Q: What chemical problem does this site pose for a binder?

A: The target is an SCP2 domain-containing protein from Hortaea werneckii. The site puts greasy methionine and phenylalanine side chains beside a lysine-bearing strand and a loop with accessible backbone, so a binder has to cover nonpolar surface while accommodating the polar groups next to it. All structures and outcomes here are computed, and no experiment confirms them.

Q: The target sequence is: MSLKEDAWPSSAGFDLIADALKDDAQKQDAIKKGGNIFAFTLKNDQGKEESWHIDLKETGTVGKGLAPQGKKPGVTLVLSDVEFAKLISGKANAQNMFMQGKLKIKGNMMAATKLGPILEKAQSKAKL

The starting nanobody is: EVQLVESGGGLVQAGGSLRLSCVASGIISSNNYLAWYRQPPGNERDWVATISPDETDYADSVKGRFTVSRDNAKNTLYLQMNSLEPEDTATYYCWDFNRDIWGQGTLVTVSS

Computed backbone of the complex, before any changes:
């Protein structure tokens, strides 16, 4: 069950995060550190938007849409597919991207600043 | 250097209202992302409300009871708190996300 959508090449990163979270110790650590449901709405080069989420509040799962069924995201990040690739590769961080007008944040903005360690695990496993 | 100062906290009975202010020592642009957080005694800081250029957003626990607003002419962020509950007892902080600066906090105590 791949989360990647070909029209959003960076969405492969969600599959890598999901794989990392299969380890129960990593899952529990990520929930402790994340403490929130993170939604990502990505715009591709055709102007189309799609959303994925990482639930680091309760379930430690990754999926399509803004949140698991029956839940709401605590924070939503809206950015282009290209900028998301930079975020997950460690080439950019959320606050700097926001200051450059490349990222919009809805909800609990402090949670967005804590994404770095979570995304670093996906980067170390991505081999991109 | 910009500083943020919260005020308006105090003791209030359950069901009451308070209006908190956060005054900045410098200009707050309409493009700034500003937020209220609160720290209940012995707990971590919890998100309360965000005001951005396009919208306002609220934690579920305060939605419908609290309203965030801003007055750019006065460089002030407000939090109107209605229908207060004892669980709203906390030190309330304002945060300027653009500058990554916090205020010193103002204590709100809601008695039953």
């Amino acid at each position: 069950m791949s989360l990647k959508e070909d029209a959003w090449p960076s969405s492969a990163g969600f599959d890598l995060i999901a794989d990392a979270l299969k380890d129960d110790a990593q899952k529990q650590d990520a929930i402790k550190k994340g403490g929130n449901i993170f939604a990502f709405t990505l715009k591709n080069d055709q102007g189309k938007e799609e959303s994925w989420h990482i639930d680091l509040k309760e379930t430690g799962t990754v999926g399509k849409g803004l949140a698991p069924q029956g839940k709401k995201p605590g924070v939503t990040l809206v950015l282009s597919d290209v900028e998301f690739a930079k975020l997950i590769s460690g080439k950019a961080n959320a606050q700097n991207m926001f200051m450059q007008g490349k990222l919009k944040i809805k909800g609990n903005m402090m949670a967005a600043t804590k994404l770095g360690p979570i995304l670093e695990k996906a980067q170390s496993k991505a081999k991109l | 250097e910009v500083q943020l100062v919260e005020s308006g906290g105090g003791l209030v009975q359950a069901g009451g209202s308070l209006r908190l202010s956060c005054v900045a020592s410098g200009i707050i642009s309409s493009n700034n992302y500003l937020a209220w957080y609160r720290q209940p005694p012995g707990n971590e800081r919890d998100w309360v409300a965000t005001i951005s250029p396009d919208e306002t957003d609220y934690a579920d626990s305060v939605k419908g009871r609290f309203t965030v607003s801003r007055d750019n002419a006065k460089n002030t962020l407000y939090l109107q708190m209605n229908s207060l509950e004892p669980e709203d007892t906390a030190t309330y902080y304002c945060w300027d996300f653009n500058r990554d600066i916090w205020g010193q906090g103002t204590l709100v105590t809601v008695s039953s």

Numbering runs sequentially along each chain, not by an antibody scheme. The first round changes the binder's aspartate 100 to glycine. What happens?

A: Asp100, in CDR3, only grazes the target's Gln95. Even so, the substitution is predicted to be harmful, and the start remains the running best. No reliable pose emerges. So faint a contact does not explain the loss, though glycine may make the loop too flexible.

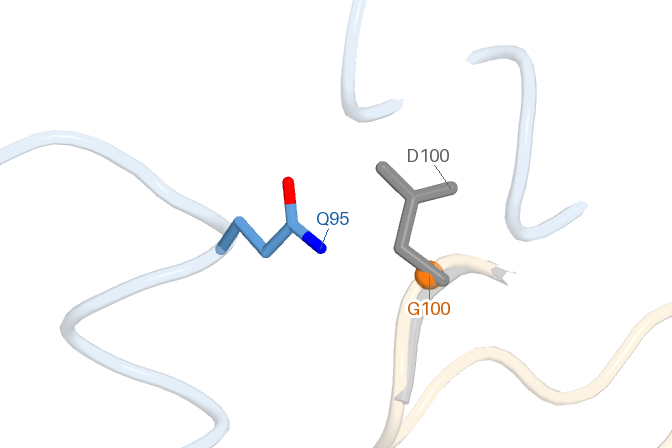
Aspartate 100 to glycine beside the target's Gln95, with the old side chain gray, the new one orange and target residues blue. Here and below, any dashes link polar atoms that lie close in one sampled model; the description keeps to bonds found in a majority of the models.

Q: What about aspartate 54 to valine?

A: This CDR2 aspartate forms a salt bridge with the target's Lys104. The variant scores below the running best and is dropped. Its placement on the target is uncertain. Valine cannot pair with a lysine's charge, which probably accounts for the loss.

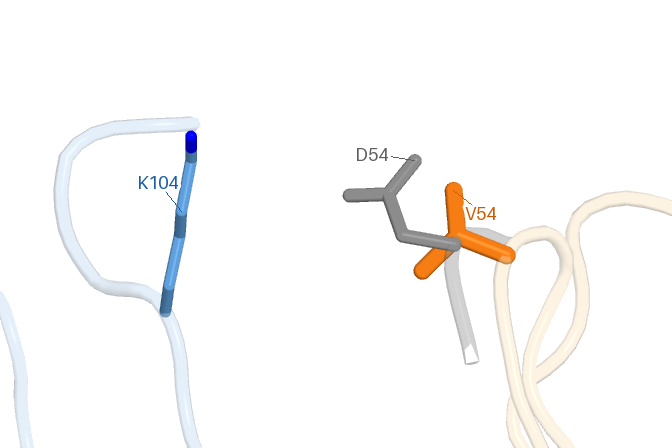
Aspartate 54 to valine, with the target's Lys104.

Q: And threonine 50 to phenylalanine?

A: Thr50, also in CDR2, hydrogen-bonds to the backbone of the target's Gly107 and rests against Met109. Phenylalanine is predicted to bind far more weakly, so threonine stays. The complex has no dependable pose. The ring lacks a hydroxyl for that bond and is probably too large to sit so near the target's backbone.

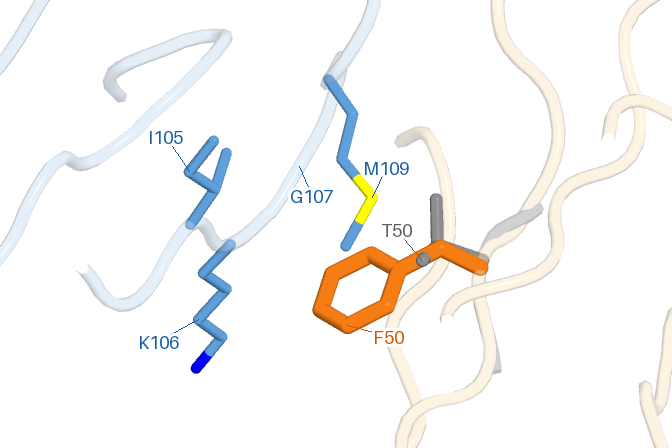
Threonine 50 to phenylalanine, with the target's Ile105, Lys106, Gly107 and Met109.

Q: How does asparagine 98 to valine fare?

A: The binder's Asn98, in CDR3, lies against the target's Phe98 and Met99. The substitution is predicted to be helpful and gives a new running best. Valine keeps those neighbors, and a nonpolar side chain plausibly suits them better than an amide does. Elsewhere, the binder's Tyr33 gains a hydrogen bond to the target's Ile105 backbone, and its Trp95 reaches Thr113. The binder's Phe97 picks up Ala94 but loses its backbone hydrogen bond to Gln95.

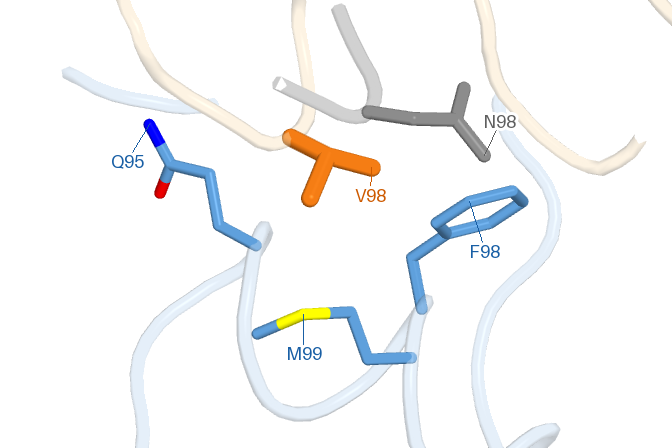
Asparagine 98 to valine, with the target's Gln95, Phe98 and Met99.

Q: With Val98 in place, what does phenylalanine 97 to tyrosine do?

A: Phe97, in CDR3, nestles among the target's Ala94, Gln95, Phe98, Ile105, Met109 and Thr113. The tyrosine variant is expected to be a much weaker binder and is set aside. It yields no trustworthy pose. The added hydroxyl may find neither room nor a partner in this largely nonpolar hollow.

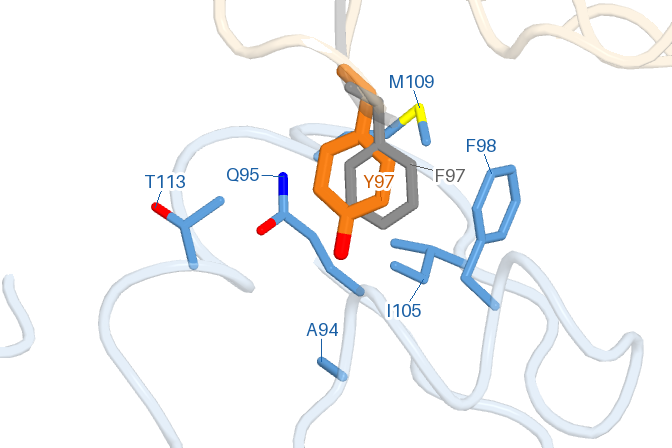
Phenylalanine 97 to tyrosine, with the target's Ala94, Gln95, Phe98, Ile105, Met109 and Thr113.

Q: What comes of asparagine 31 to tryptophan?

A: Asn31, in CDR1, just brushes the target's Phe98. Tryptophan scores below the running best and is not kept. It finds no lasting contact with the target. The binder's Tyr33 loses both its packing and its hydrogen bond at Ile105, its Trp47 loses a hydrogen bond to the Gly107 backbone, and its Lys63 approaches the target's like-charged Lys72. The bulky ring seems to shift the binder without adding any grip.

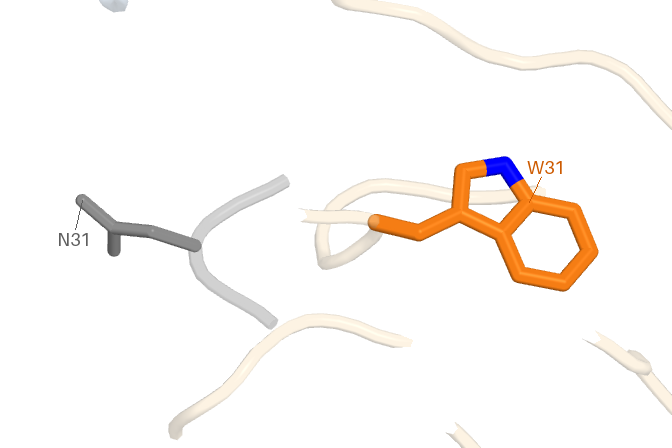
Asparagine 31 to tryptophan, with the old binder laid onto the new pose and no target residue close enough to draw.

Q: And next door, asparagine 32 to aspartate?

A: Asn32 also has only a faint contact with the target's Phe98. The variant is predicted to bind more weakly, so asparagine stays. Aspartate makes no consistent target contact. The binder's Phe97 regains its backbone bond to Gln95, but Tyr33 lets go of Ile105 and Trp47 loses its bond to Gly107. The effect looks indirect, perhaps because the new charge alters how CDR1 sits.

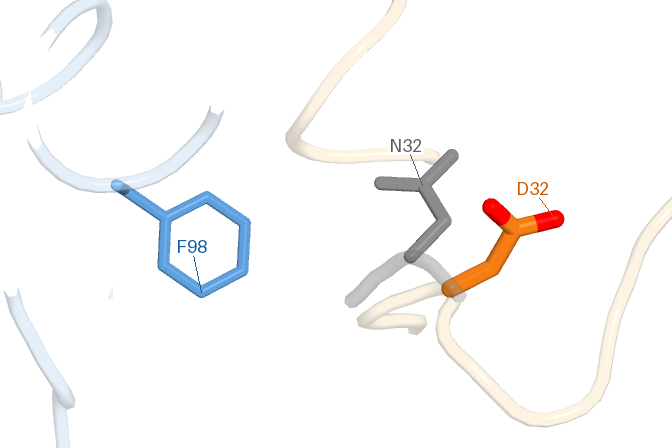
Asparagine 32 to aspartate, with the target's Phe98.

Q: What about tyrosine 33 to glycine?

A: This CDR1 tyrosine presses against the target's Phe98, Ile105 and Met109 and hydrogen-bonds to the Ile105 backbone. The glycine variant is expected to be a stronger binder and becomes the running best. Glycine merely skims Phe98 and Met109. The binder's Asp57 now settles against the target's Gly107, while its Val98 loses touch with Phe98. Contacts alone do not explain the gain, but the ring may have been crowding the interface.

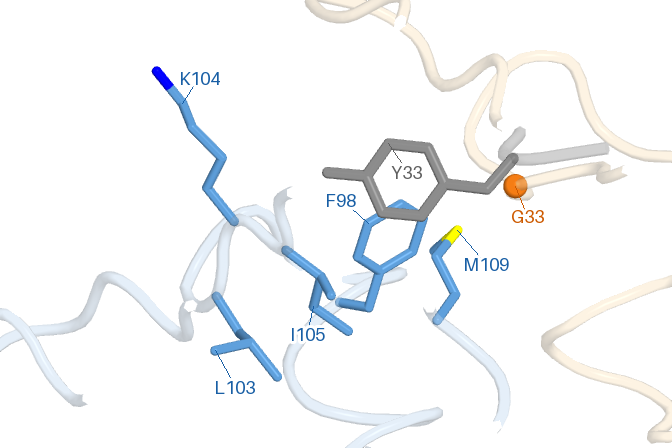
Tyrosine 33 to glycine, with the target's Phe98, Leu103, Lys104, Ile105 and Met109.

Q: From there, what does glycine 33 to alanine do?

A: Gly33 has only its light touch on the target's Phe98 and Met109. Alanine is predicted to be harmless, with no clear gain, so glycine is retained. The methyl group packs against those same residues. There appears to be room for it but little reward.

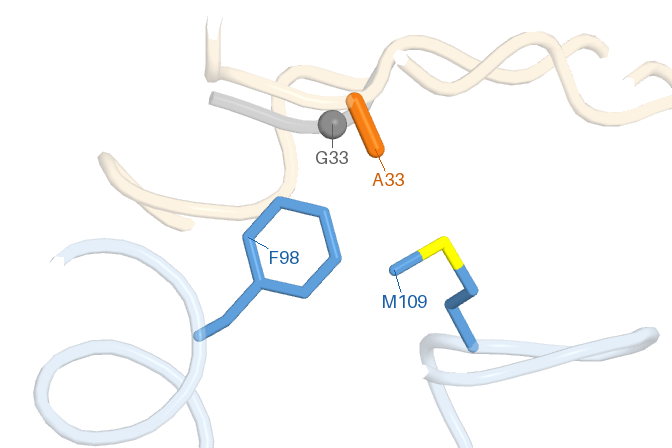
Glycine 33 to alanine, with the target's Phe98 and Met109.

Q: How does serine 52 to arginine turn out?

A: In the running best, Ser52 of CDR2 sits against the target's Phe98. Arginine scores far below it and is discarded. The new side chain leaves Phe98 and only grazes Lys104 and Ile105, although the binder's Val98 regains Phe98. A long, positive side chain probably fits badly in a serine's space, especially near a target lysine.

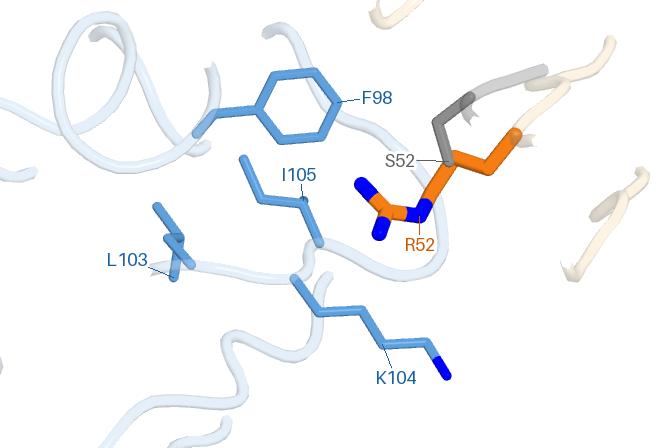
Serine 52 to arginine, with the target's Phe98, Leu103, Lys104 and Ile105.

Q: What of glycine 33 to lysine?

A: The starting point is again glycine's slight contact with the target's Phe98 and Met109. Lysine is predicted to be harmful, and glycine stays. Much like the original tyrosine, it lies against Phe98, Ile105 and Met109 and bonds to the Ile105 backbone. The binder's Tyr37 gains a bond to the Met109 backbone and its Val98 touches Phe98, but Thr50 loses its bond to Gly107 and Asp57 its packing there. Large side chains at position 33 seem to gain local contacts at the expense of the fit around Gly107.

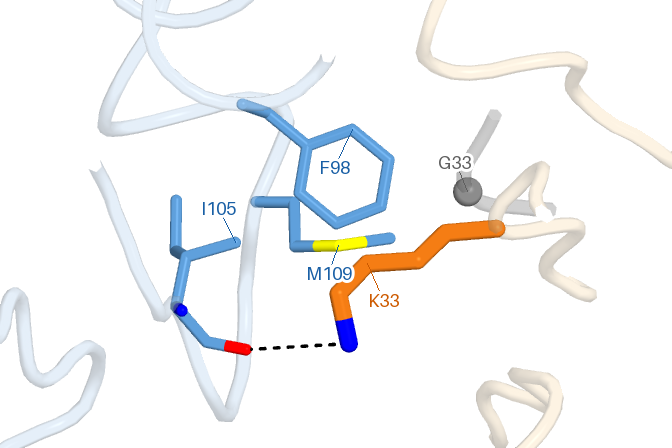
Glycine 33 to lysine, with the target's Phe98, Ile105 and Met109.

Q: And phenylalanine 97 to serine?

A: Phe97 still fills the hollow lined by the target's Ala94, Gln95, Phe98, Ile105, Met109 and Thr113. With serine the design is predicted to bind far more weakly, so the ring stays. Serine packs only against Met109. The backbones of the binder's Ser97 and Val98 hydrogen-bond to Gln95, but that apparently cannot make up for the lost nonpolar packing.

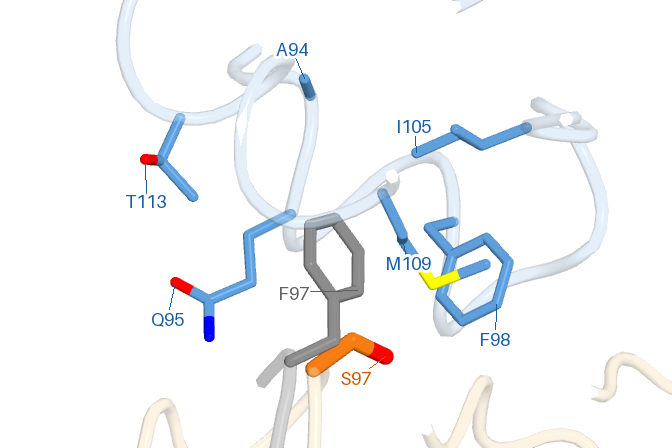
Phenylalanine 97 to serine, with the target's Ala94, Gln95, Phe98, Ile105, Met109 and Thr113.

Q: What happens with asparagine 31 to arginine?

A: In the running best, Asn31 now rests on the target's Met99. The arginine variant is predicted to bind more tightly and is carried forward. It touches the same methionine and gains no new partner, so the reason is unclear. Its flexible chain may lie along Met99 with the charge left in water, an option that tryptophan's rigid ring lacks, though tryptophan was tried while Tyr33 was still present.

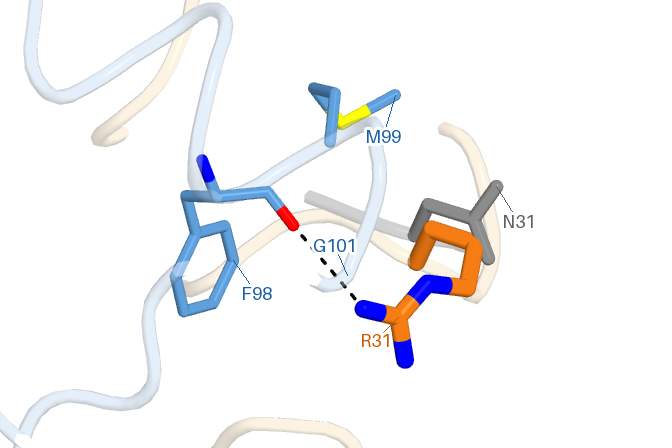
Asparagine 31 to arginine, with the target's Phe98, Met99 and Gly101.

Q: With Arg31 adopted, how about threonine 50 to glutamine?

A: Thr50 still bonds to the target's Gly107 backbone and leans on Met109. Glutamine scores below the running best and is not adopted. It keeps both contacts and adds a hydrogen bond to the Met109 backbone, yet the binder's Asp57 no longer packs against Gly107. As with phenylalanine, size is the likely problem, and an extra hydrogen bond does not appear to offset it.

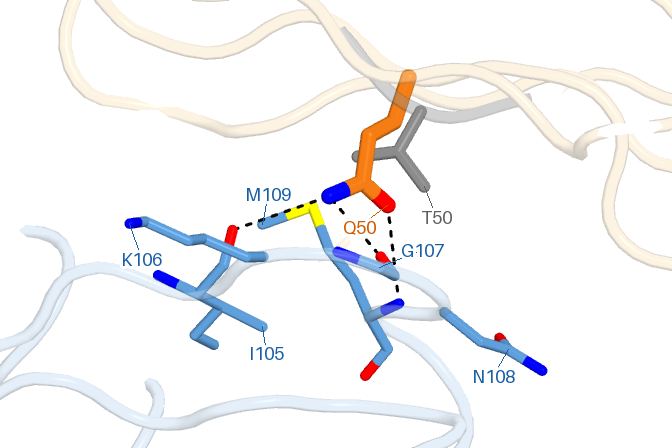
Threonine 50 to glutamine, with the target's Ile105, Lys106, Gly107, Asn108 and Met109.

Q: What does phenylalanine 97 to valine do?

A: The ring spans the hollow from the target's Ala94, Gln95 and Phe98 to Ile105, Met109 and Thr113. Valine is predicted to be very harmful, and phenylalanine remains. The variant packs only against Phe98 and Met109, with a backbone hydrogen bond to Gln95. Being nonpolar seems insufficient when the side chain is too short to fill the space.

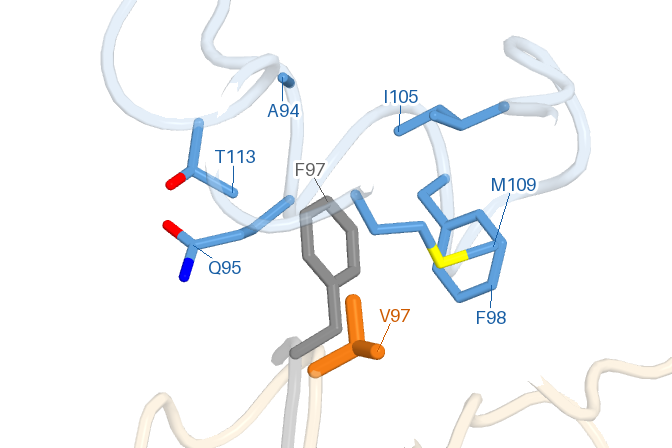
Phenylalanine 97 to valine, with the target's Ala94, Gln95, Phe98, Ile105, Met109 and Thr113.

Q: And glutamate 55 to aspartate?

A: Glu55, in CDR2, lies alongside the target's Lys106. The variant scores about level with the running best, which keeps its glutamate. The shorter aspartate hardly reaches Lys106, while the binder's Trp47 gains a hydrogen bond to the Gly107 backbone. The charge is preserved, and the exact length seems to matter little.

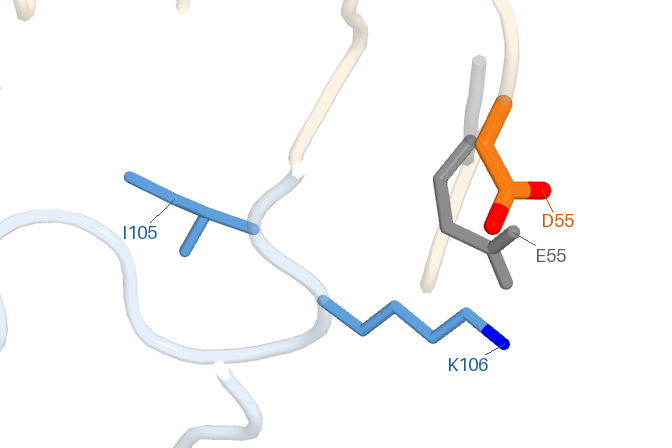
Glutamate 55 to aspartate, with the target's Ile105 and Lys106.

Q: What about phenylalanine 97 to methionine?

A: Phe97 has the same target partners as before: Ala94, Gln95, Phe98, Ile105, Met109 and Thr113. The substitution is predicted to be harmless but no improvement, so phenylalanine stays. Methionine reaches all of them except Ala94. This suggests that the hollow needs nonpolar bulk and reach, with or without an aromatic ring.

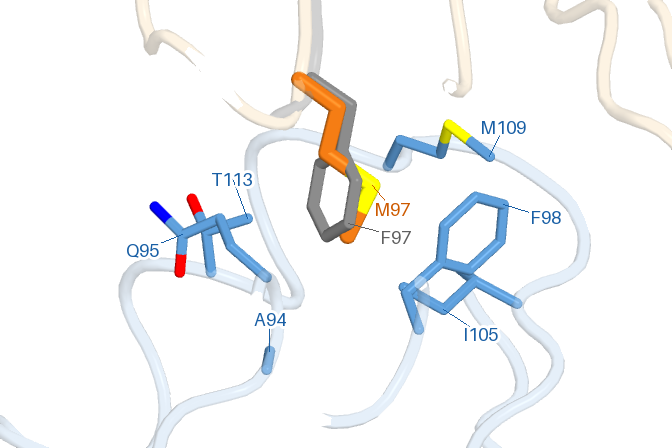
Phenylalanine 97 to methionine, with the target's Ala94, Gln95, Phe98, Ile105, Met109 and Thr113.

Q: Which design is best overall?

A: It is the one combining asparagine 98 to valine, tyrosine 33 to glycine and asparagine 31 to arginine. It is expected to be a far stronger binder than the start, and its interface is modelled with confidence.

Its sequence is: EVQLVESGGGLVQAGGSLRLSCVASGIISSRNGLAWYRQPPGNERDWVATISPDETDYADSVKGRFTVSRDNAKNTLYLQMNSLEPEDTATYYCWDFVRDIWGQGTLVTVSS

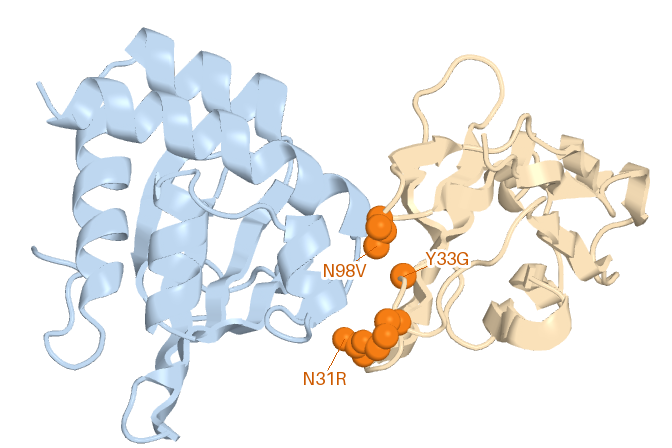
The whole final complex, with the target pale blue, the binder pale orange and the side chains that differ from the start as orange spheres.

Q: What does this target want from a binder?

A: The predictions favor a large nonpolar side chain, phenylalanine or methionine, at binder position 97, in the hollow around the target's Phe98, Ile105 and Met109. They favor valine at 98 and arginine at 31, both against the target's Met99. They also favor compact residues nearby: glycine or alanine at 33, serine at 52, and threonine at 50, bonded to the target's Gly107 backbone. Acidic residues at 54 and 55 suit the target's Lys104 and Lys106, although Asp54 ends up packing against its lysine without the initial salt bridge.

The binder's Tyr37, Trp47, Asp57, Trp95 and Trp102 cover the target from Gly107 to Met110, with Trp95 also reaching Thr113, but no round tests replacing them. The predictions argue against short or hydroxyl-bearing residues at 97, bulk at 33, 50 or 52, and valine at 54. They also disfavor tryptophan at 31, aspartate at 32 and glycine at 100, even though the residues these replace scarcely touch the target.